The target is a cadherin-like domain-containing protein from Candidatus Dactylopiibacterium carminicum.

Target sequence: MPRAVGQLNNPPVAVADVATTRINTAVFIDALANDTDKEGDPLSFRNVTIADEKQGEVAQDYMDDKFVIKYTPAPGFTGTAIIHYVVADARGDTDSSYVTVTVTP

Starting minibinder sequence: MSEEEIKKEAEKILKEKAKEMGLKPGESKVVEITVDGQEFKAIISLVNRNGKPKYYQVLLIKPSGTILETYKFEAD

A model of the two together, with the target as the first chain:
Amino acid sequence: MPRAVGQLNNPPVAVADVATTRINTAVFIDALANDTDKEGDPLSFRNVTIADEKQGEVAQDYMDDKFVIKYTPAPGFTGTAIIHYVVADARGDTDSSYVTVTVTP
Amino acid sequence: MSEEEIKKEAEKILKEKAKEMGLKPGESKVVEITVDGQEFKAIISLVNRNGKPKYYQVLLIKPSGTILETYKFEAD
């Protein structure tokens, strides 16, 4: 049996990110920039989630030929927000990681 | 309870929850658990590798909103 088992695949590798924004200020996060696929296949978000909606809301967006996360802090929120994401390649293999966002006054 | 004791208790609870949730490959869901009278949020996802479900990845979040711990549990 070949090691690749009929499927030569380098699944995506997600790496945790950090970002900063100010109170009441949306930020766009290029969370896939440090994620890799050795075949050069495009990566996309399968899912983007914020665990605590009191920290704000998240959406996927597309900018400058890249999929990005748009994080919008909840009105008046300062502190740390945790955004979880799942990245996928074209074959449907996934990985997940998170972004830690510091929201300053 | 100490932070280490909370992490170990949460690990047991979250391992069981992950198996019971019926997550689809690549899916994630938020759950709440209670440990030592405190509520924690967790994000549980099922990571798919080489066409197969591979492991649950869990992010445990303190009531304060910061990460307490991460876990990986084999899916099989």

All structures and binding effects described here are computed, and experiments might give different answers.

## Design 1: positions 28, 41 and 67

The binder receives proline in place of Ser28, histidine in place of Lys41 and leucine in place of Ile67. The starting sequence, the running best for now, has no reliable placement on the target, so these residues have no assignable contacts. Predicted binding is weaker. The variant's placement is also uncertain, leaving the drop unexplained by contacts.

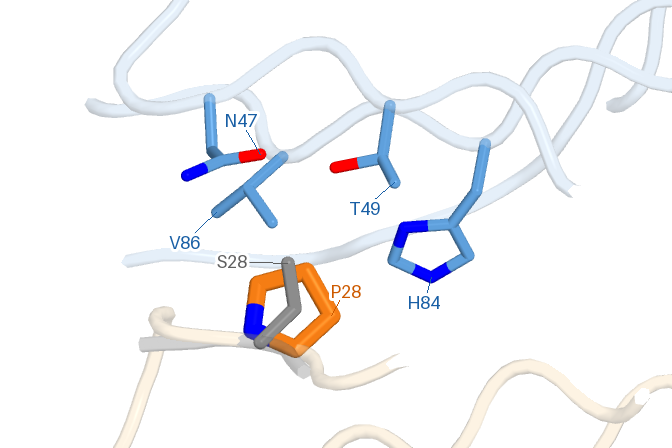
Proline in place of Ser28 near target Asn47, Thr49 and His84, with the old side chain gray, the new one orange and target residues blue. In every panel, a dashed line is a polar contact in that particular model; the text follows the consensus of the predictions, so the two can differ.

## Design 2: positions 43, 48 and 49

This design puts phenylalanine in place of Ile43 on the binder's second strand, and histidine in place of both Asn48 and Arg49 in the following loop. None has a dependable target partner yet. The combination is expected to hurt, and no trustworthy interface emerges to show why.

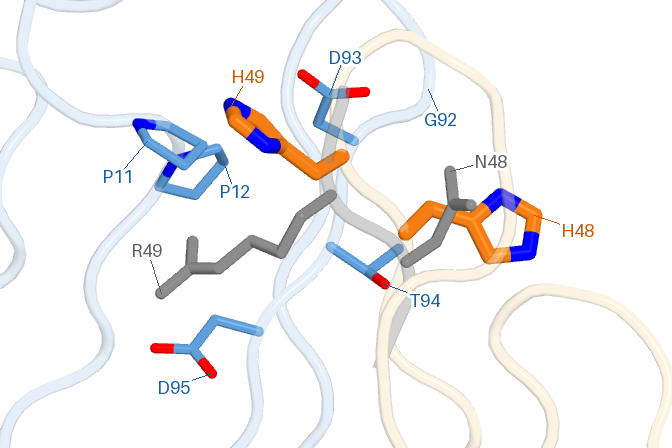
Histidine in place of Asn48 and Arg49, with target Pro11 and Gly92 through Asp95.

## Design 3: positions 45, 59 and 65

The mutations are leucine in place of Ser45 on the second strand, methionine in place of Leu59 on the third and valine in place of Gly65 in a loop, all without established contacts. Computed binding goes down. The complex is too uncertain to suggest a cause.

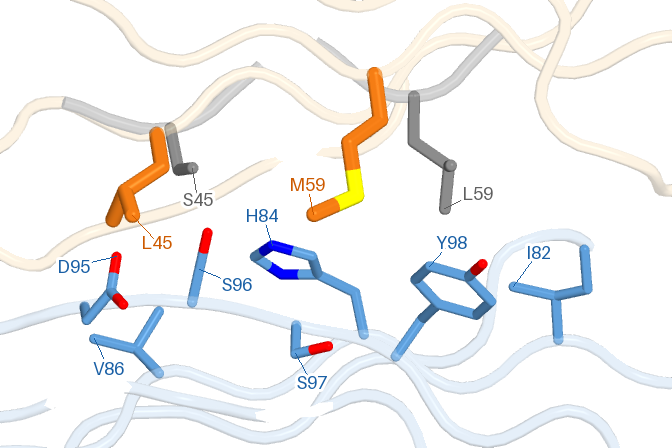
Leucine in place of Ser45 and methionine in place of Leu59, with target His84, Ser96 and Tyr98.

## Design 4: positions 30, 43 and 49

Here the binder has leucine in place of Val30 on the first strand, valine in place of Ile43 and leucine in place of Arg49. The original contacts are again unknown. Predicted binding is reduced, with no dependable arrangement to interpret.

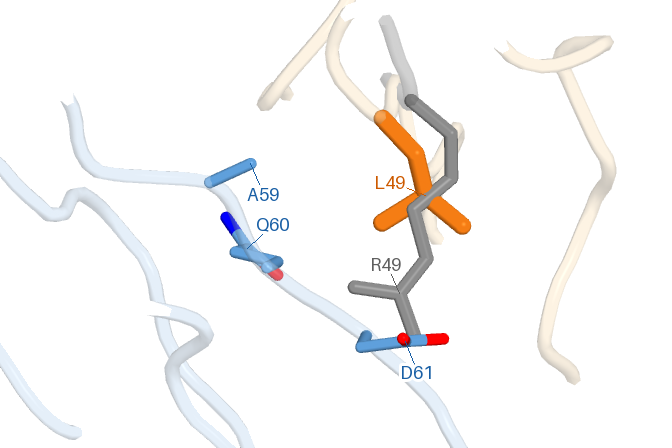
Leucine in place of Arg49 near target Ala59, Gln60 and Asp61, with the old binder overlaid on the new pose.

## Design 5: position 26

A single mutation puts methionine in place of Gly26, a first-strand residue with no settled partner. It is expected to reduce affinity. Docking remains unresolved, so contacts offer no explanation, and the starting sequence stays the running best.

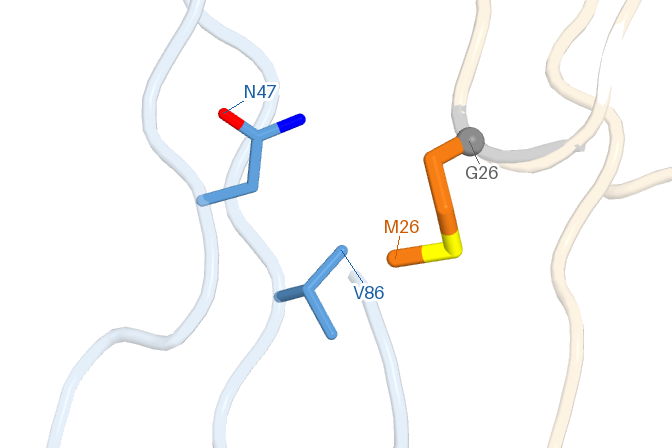
Methionine in place of Gly26 near target Asn47 and Val86, with the old binder overlaid on the new pose.

## Design 6: position 48

This design puts arginine in place of Asn48, a loop residue with no settled partner. Predicted binding is much stronger, and the design becomes the running best.

The binder now takes a defined position. Its Arg48 rests against target Gly92 and Asp93, forms a salt bridge with that aspartate, and makes backbone hydrogen bonds with target Thr94. A long, positive side chain reaching an acidic partner probably anchors the loop so that the backbones can pair. Histidine, tried here alongside other mutations in design 2, is shorter and mostly uncharged.

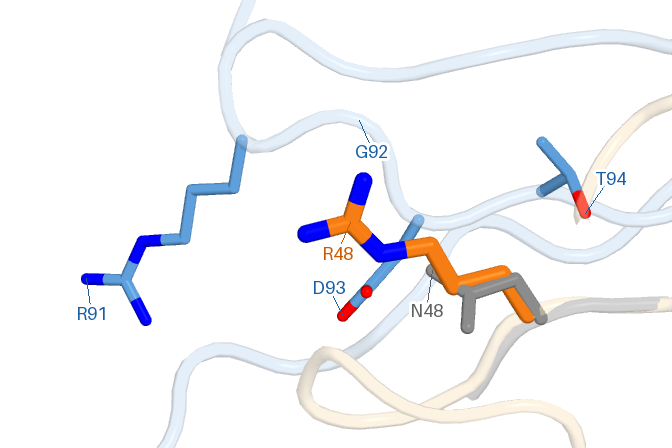
Arginine in place of Asn48, with target Arg91, Gly92, Asp93 and Thr94.

## Design 7: positions 46, 49 and 61

The binder takes arginine in place of Leu46, lysine in place of Arg49 and valine in place of Ile61. Leu46, on the second strand, grazes target Thr94, and Ile61, on the third, meets target Ile82. Arg49 lies against the target's Pro11, hydrogen bonds to its Pro12 backbone and forms a salt bridge with its Asp95.

Computed binding goes down sharply, and the binder loses its defined position. Lysine may fail to reproduce arginine's spread of interactions, or a charge at position 46 may disturb the strand, but the effects cannot be separated.

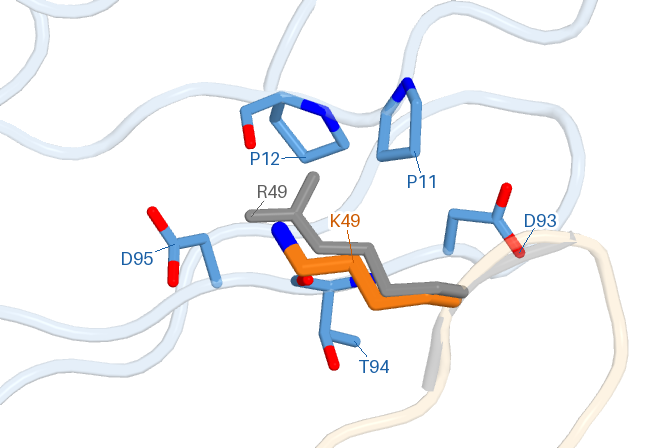
Lysine in place of Arg49, with target Pro11, Pro12 and Asp95.

## Design 8: positions 47, 50 and 57

The mutations are glutamine in place of Val47, arginine in place of Asn50 and glutamate in place of Gln57. Second-strand Val47 touches target Asp95. Loop residue Asn50 touches target Leu8 and makes a backbone hydrogen bond to target Asp93, while third-strand Gln57 hydrogen bonds to target Asp95 and Ser96.

Predicted binding is improved, and all three are carried forward. Gln47 hydrogen bonds to the target's Thr94, Ser96 and Asp95 backbone. Arg50 keeps the backbone bond and Glu57 still bonds to target Ser96, but each sits near a like charge, target Arg91 and Asp95 respectively. Binder Arg48, Arg49 and Gly51 also give up some contact. Glutamine's fit to this polar patch may outweigh those costs, though it is not tested alone.

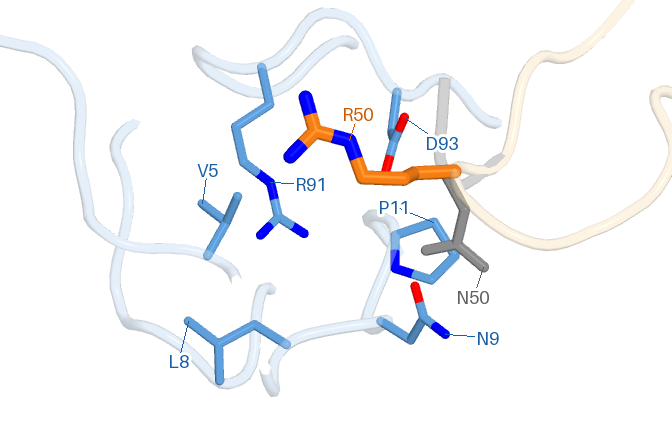
Arginine in place of Asn50, with target Leu8, Arg91 and Asp93.

## Design 9: positions 28, 43 and 66

This design has alanine in place of Ser28, leucine in place of Ile43 and asparagine in place of Thr66. First-strand Ser28 hydrogen bonds to target Asn47, Ile43 nestles against target Ala51 and His84, and loop residue Thr66 leans on target Thr80.

The set is expected to hurt badly. Ala28 only brushes the target, Leu43 adds target Thr49 to the earlier partners, and Asn66 hydrogen bonds to target Thr80. These contacts alone do not identify the cause.

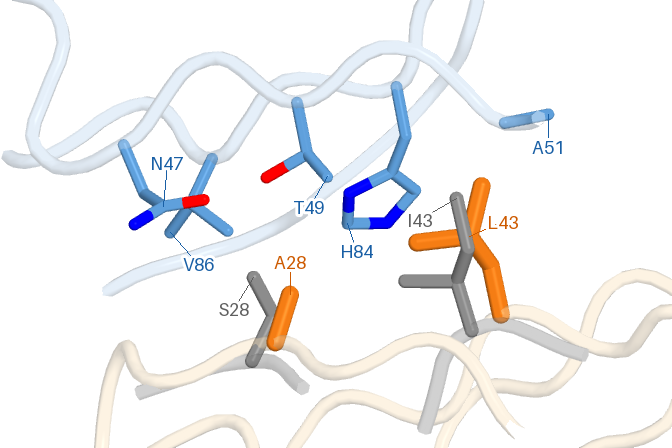
Leucine in place of Ile43 and alanine in place of Ser28, with target Asn47, Thr49, Ala51 and His84.

## Design 10: position 43

The only mutation is leucine in place of Ile43, whose partners are target Ala51 and His84. Predicted binding is much weaker.

Leu43 touches target Thr49 and His84 but leaves target Ala51. That last contact survives in design 9, so its loss cannot explain both results. Shape is a likelier reason: isoleucine branches next to the backbone and suits a strand, while the similarly hydrophobic leucine branches farther out and may sit awkwardly here.

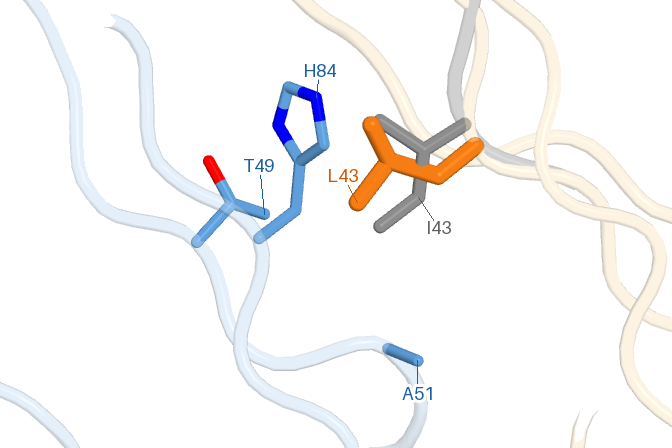
Leucine in place of Ile43, with target Thr49, Ala51 and His84.

## Design 11: positions 43, 66 and 69

Leucine in place of Ile43 now comes with asparagine in place of Thr66 and histidine in place of Glu69. Ile43 meets target Ala51 and His84, Thr66 meets target Thr80, and fourth-strand Glu69 has no lasting partner.

Predicted binding is greatly reduced. Leu43 again trades target Ala51 for Thr49, Asn66 skims target Thr80, and His69 stays unengaged. Binder Glu57 also loses its bond to the target's Ser96 backbone. Given design 10, the leucine is probably enough to explain the drop.

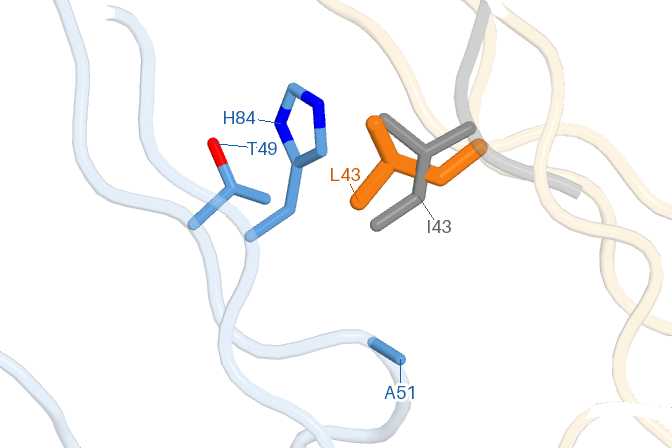
Leucine in place of Ile43, beside target Thr49, Ala51 and His84.

## Design 12: position 66

This design tests only asparagine in place of Thr66, which rests against target Thr80. Predicted binding is essentially unchanged, and the running best keeps threonine. Asn66 makes just a glancing contact with target Thr80, suggesting that close packing here matters little and that this mutation is not the main problem in designs 9 and 11.

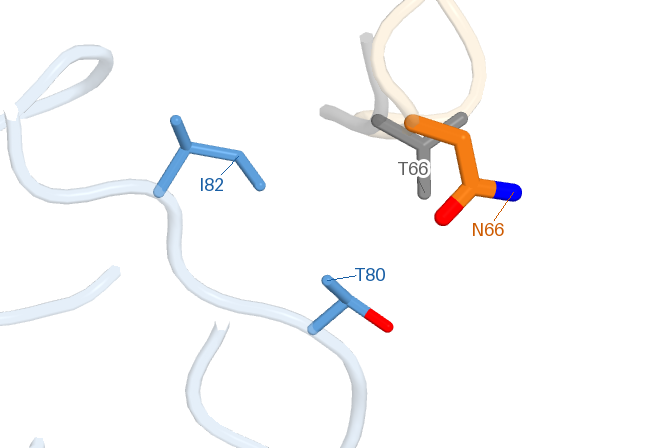
Asparagine in place of Thr66, with target Thr80 and Ile82.

## Design 13: positions 28, 55 and 70

The binder receives alanine in place of Ser28, phenylalanine in place of Tyr55 and lysine in place of Thr70. Ser28 hydrogen bonds to target Asn47 and third-strand Tyr55 to target Asp95, while fourth-strand Thr70 has no regular partner.

The set is expected to enhance affinity and joins the running best. Both hydrogen bonds vanish with the hydroxyl groups, and binder Gln47 loses its bond to target Ser96. Ala28 lightly touches target Asn47, Thr49 and His84, Phe55 makes no lasting contact, and Lys70 grazes target Tyr98. The contacts do not explain the gain, but they suggest that some interface hydrogen bonds are dispensable.

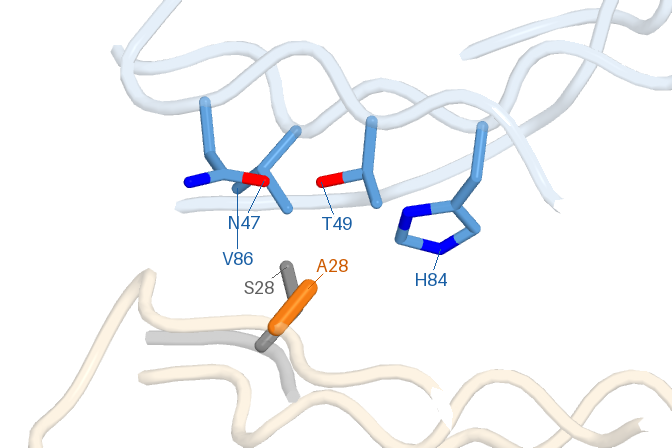
Alanine in place of Ser28, with target Asn47, Thr49 and His84.

## Design 14: positions 57, 61 and 70

The mutations are aspartate in place of Glu57, valine in place of Ile61 and serine in place of Lys70. Glu57 bonds to the side chain and backbone of target Ser96, near target Asp95. Ile61 contacts target Ile82, and Lys70 just reaches target Tyr98.

Computed binding goes up, and all three are kept. Asp57 retains the side-chain bond to target Ser96 and remains near target Asp95. Val61 still meets target Ile82, Ser70 has no steady partner, and binder Thr66 settles against target Thr80. Shorter side chains may let the surfaces fit more comfortably, though no single mutation can be credited.

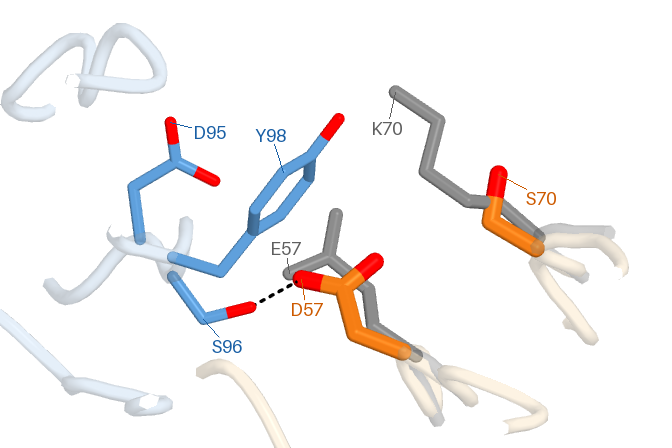
Aspartate in place of Glu57 and serine in place of Lys70, with target Asp95, Ser96 and Tyr98.

## Design 15: positions 43, 48 and 57

This design puts tryptophan in place of Ile43, threonine in place of Arg48 and tyrosine in place of Asp57. Ile43 contacts target Ala51 and His84, Arg48 engages target Arg91 through Thr94, and Asp57 bonds to target Ser96.

Predicted binding is far weaker, and the binder can no longer be placed reliably. Threonine cannot supply the salt bridge to target Asp93, and the large aromatic rings may crowd the interface. Any of these could contribute.

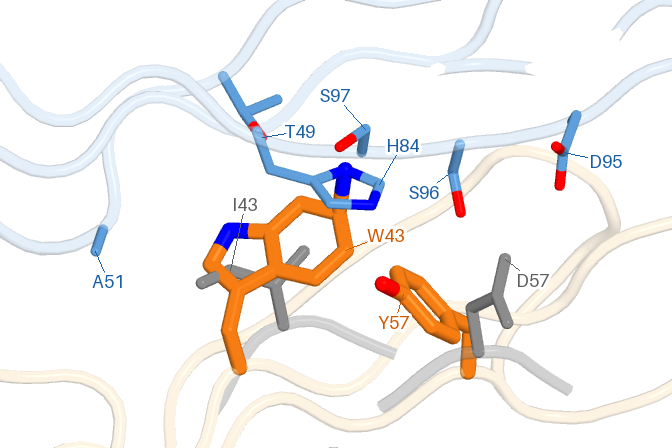
Tryptophan in place of Ile43 and tyrosine in place of Asp57, with target Ala51, His84, Asp95 and Ser96.

## Design 16: position 47

The binder takes glutamate in place of Gln47, which hydrogen bonds to the target's Thr94 and Asp95 backbone. The mutation is expected to reduce affinity.

Glu47 bonds to target Thr94 and Ser96 and still lies against target Asp95, but the backbone bond is gone. Glutamate has nearly glutamine's shape, so the likely causes are the loss of a hydrogen bond donor and a negative charge beside the target's aspartate.

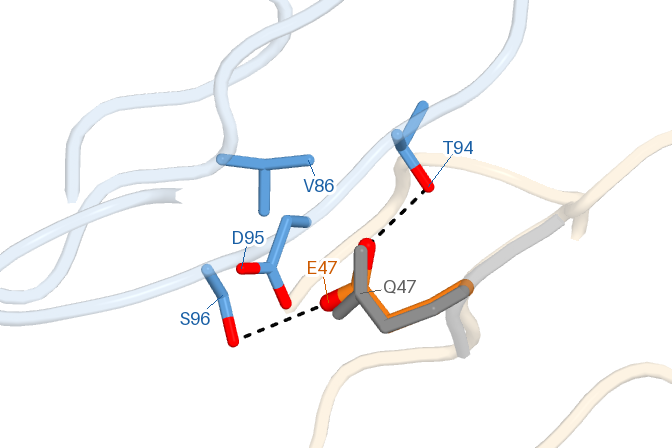
Glutamate in place of Gln47, with target Thr94, Asp95 and Ser96.

## Design 17: positions 25, 27 and 67

The mutations are glutamate in place of Pro25, aspartate in place of Glu27 and leucine in place of Ile67. Pro25, in a loop, makes a backbone hydrogen bond to target Arg46, and first-strand Glu27 brushes target Asn47. Ile67, in another loop, lies against target Ile82 and Tyr98.

Predicted binding is about unchanged, so the running best stands. Glu25 and Asp27 only graze those partners, and Leu67 keeps just target Tyr98. Elsewhere, binder Gln47 regains its bond to target Ser96 and binder Leu59 meets target His84, while binder Arg49 loses its salt bridge. The gains and losses may cancel.

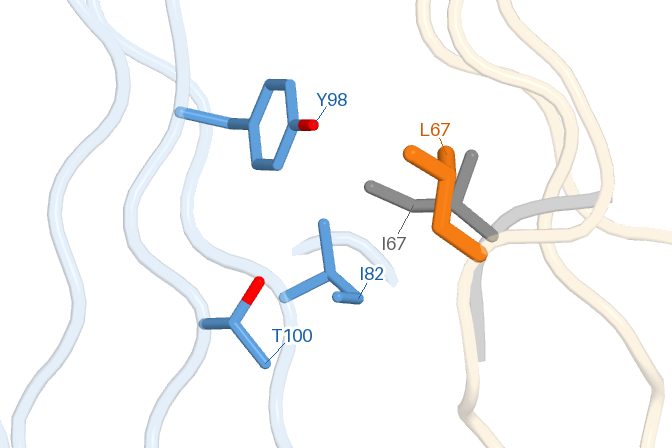
Leucine in place of Ile67, with target Ile82, Tyr98 and Thr100.

## What the predictions favor

The best overall is design 14, with much stronger predicted binding than the start and a confidently modelled interface. Its changed residues are Ala28, Gln47, Arg48, Arg50, Phe55, Asp57, Val61 and Ser70.

Final sequence: MSEEEIKKEAEKILKEKAKEMGLKPGEAKVVEITVDGQEFKAIISLQRRRGKPKFYDVLLVKPSGTILESYKFEAD

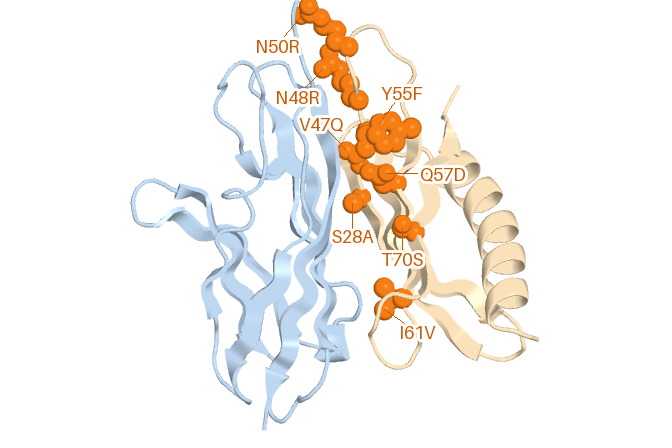
The final complex, with the target pale blue, the binder pale orange and side chains that differ from the start as orange spheres.

The predictions favor a positively charged binder loop along the target's acidic stretch from Gly92 to Asp95. Arginine at binder position 48 has the clearest support, pairing with target Asp93, while Arg49 pairs with target Asp95. Beside them, position 47 favors a neutral amide that can donate a hydrogen bond, and a short polar residue at 57 reaches target Ser96.

The neighboring surface favors hydrophobic side chains of a particular shape, above all isoleucine at binder position 43 against target Ala51 and His84. Binder Leu59, Val61 and Ile67 cover target Ile82 and Tyr98. Alanine at 28 and phenylalanine at 55 are supported only as part of a group, and position 66 tolerates threonine or asparagine.

The predictions argue against leucine at binder position 43 and glutamate at 47. Less certainly, because those mutations come in groups, they also discourage replacing Arg48 or Arg49, adding a charge at 46, or putting bulky aromatics at 43 and 57.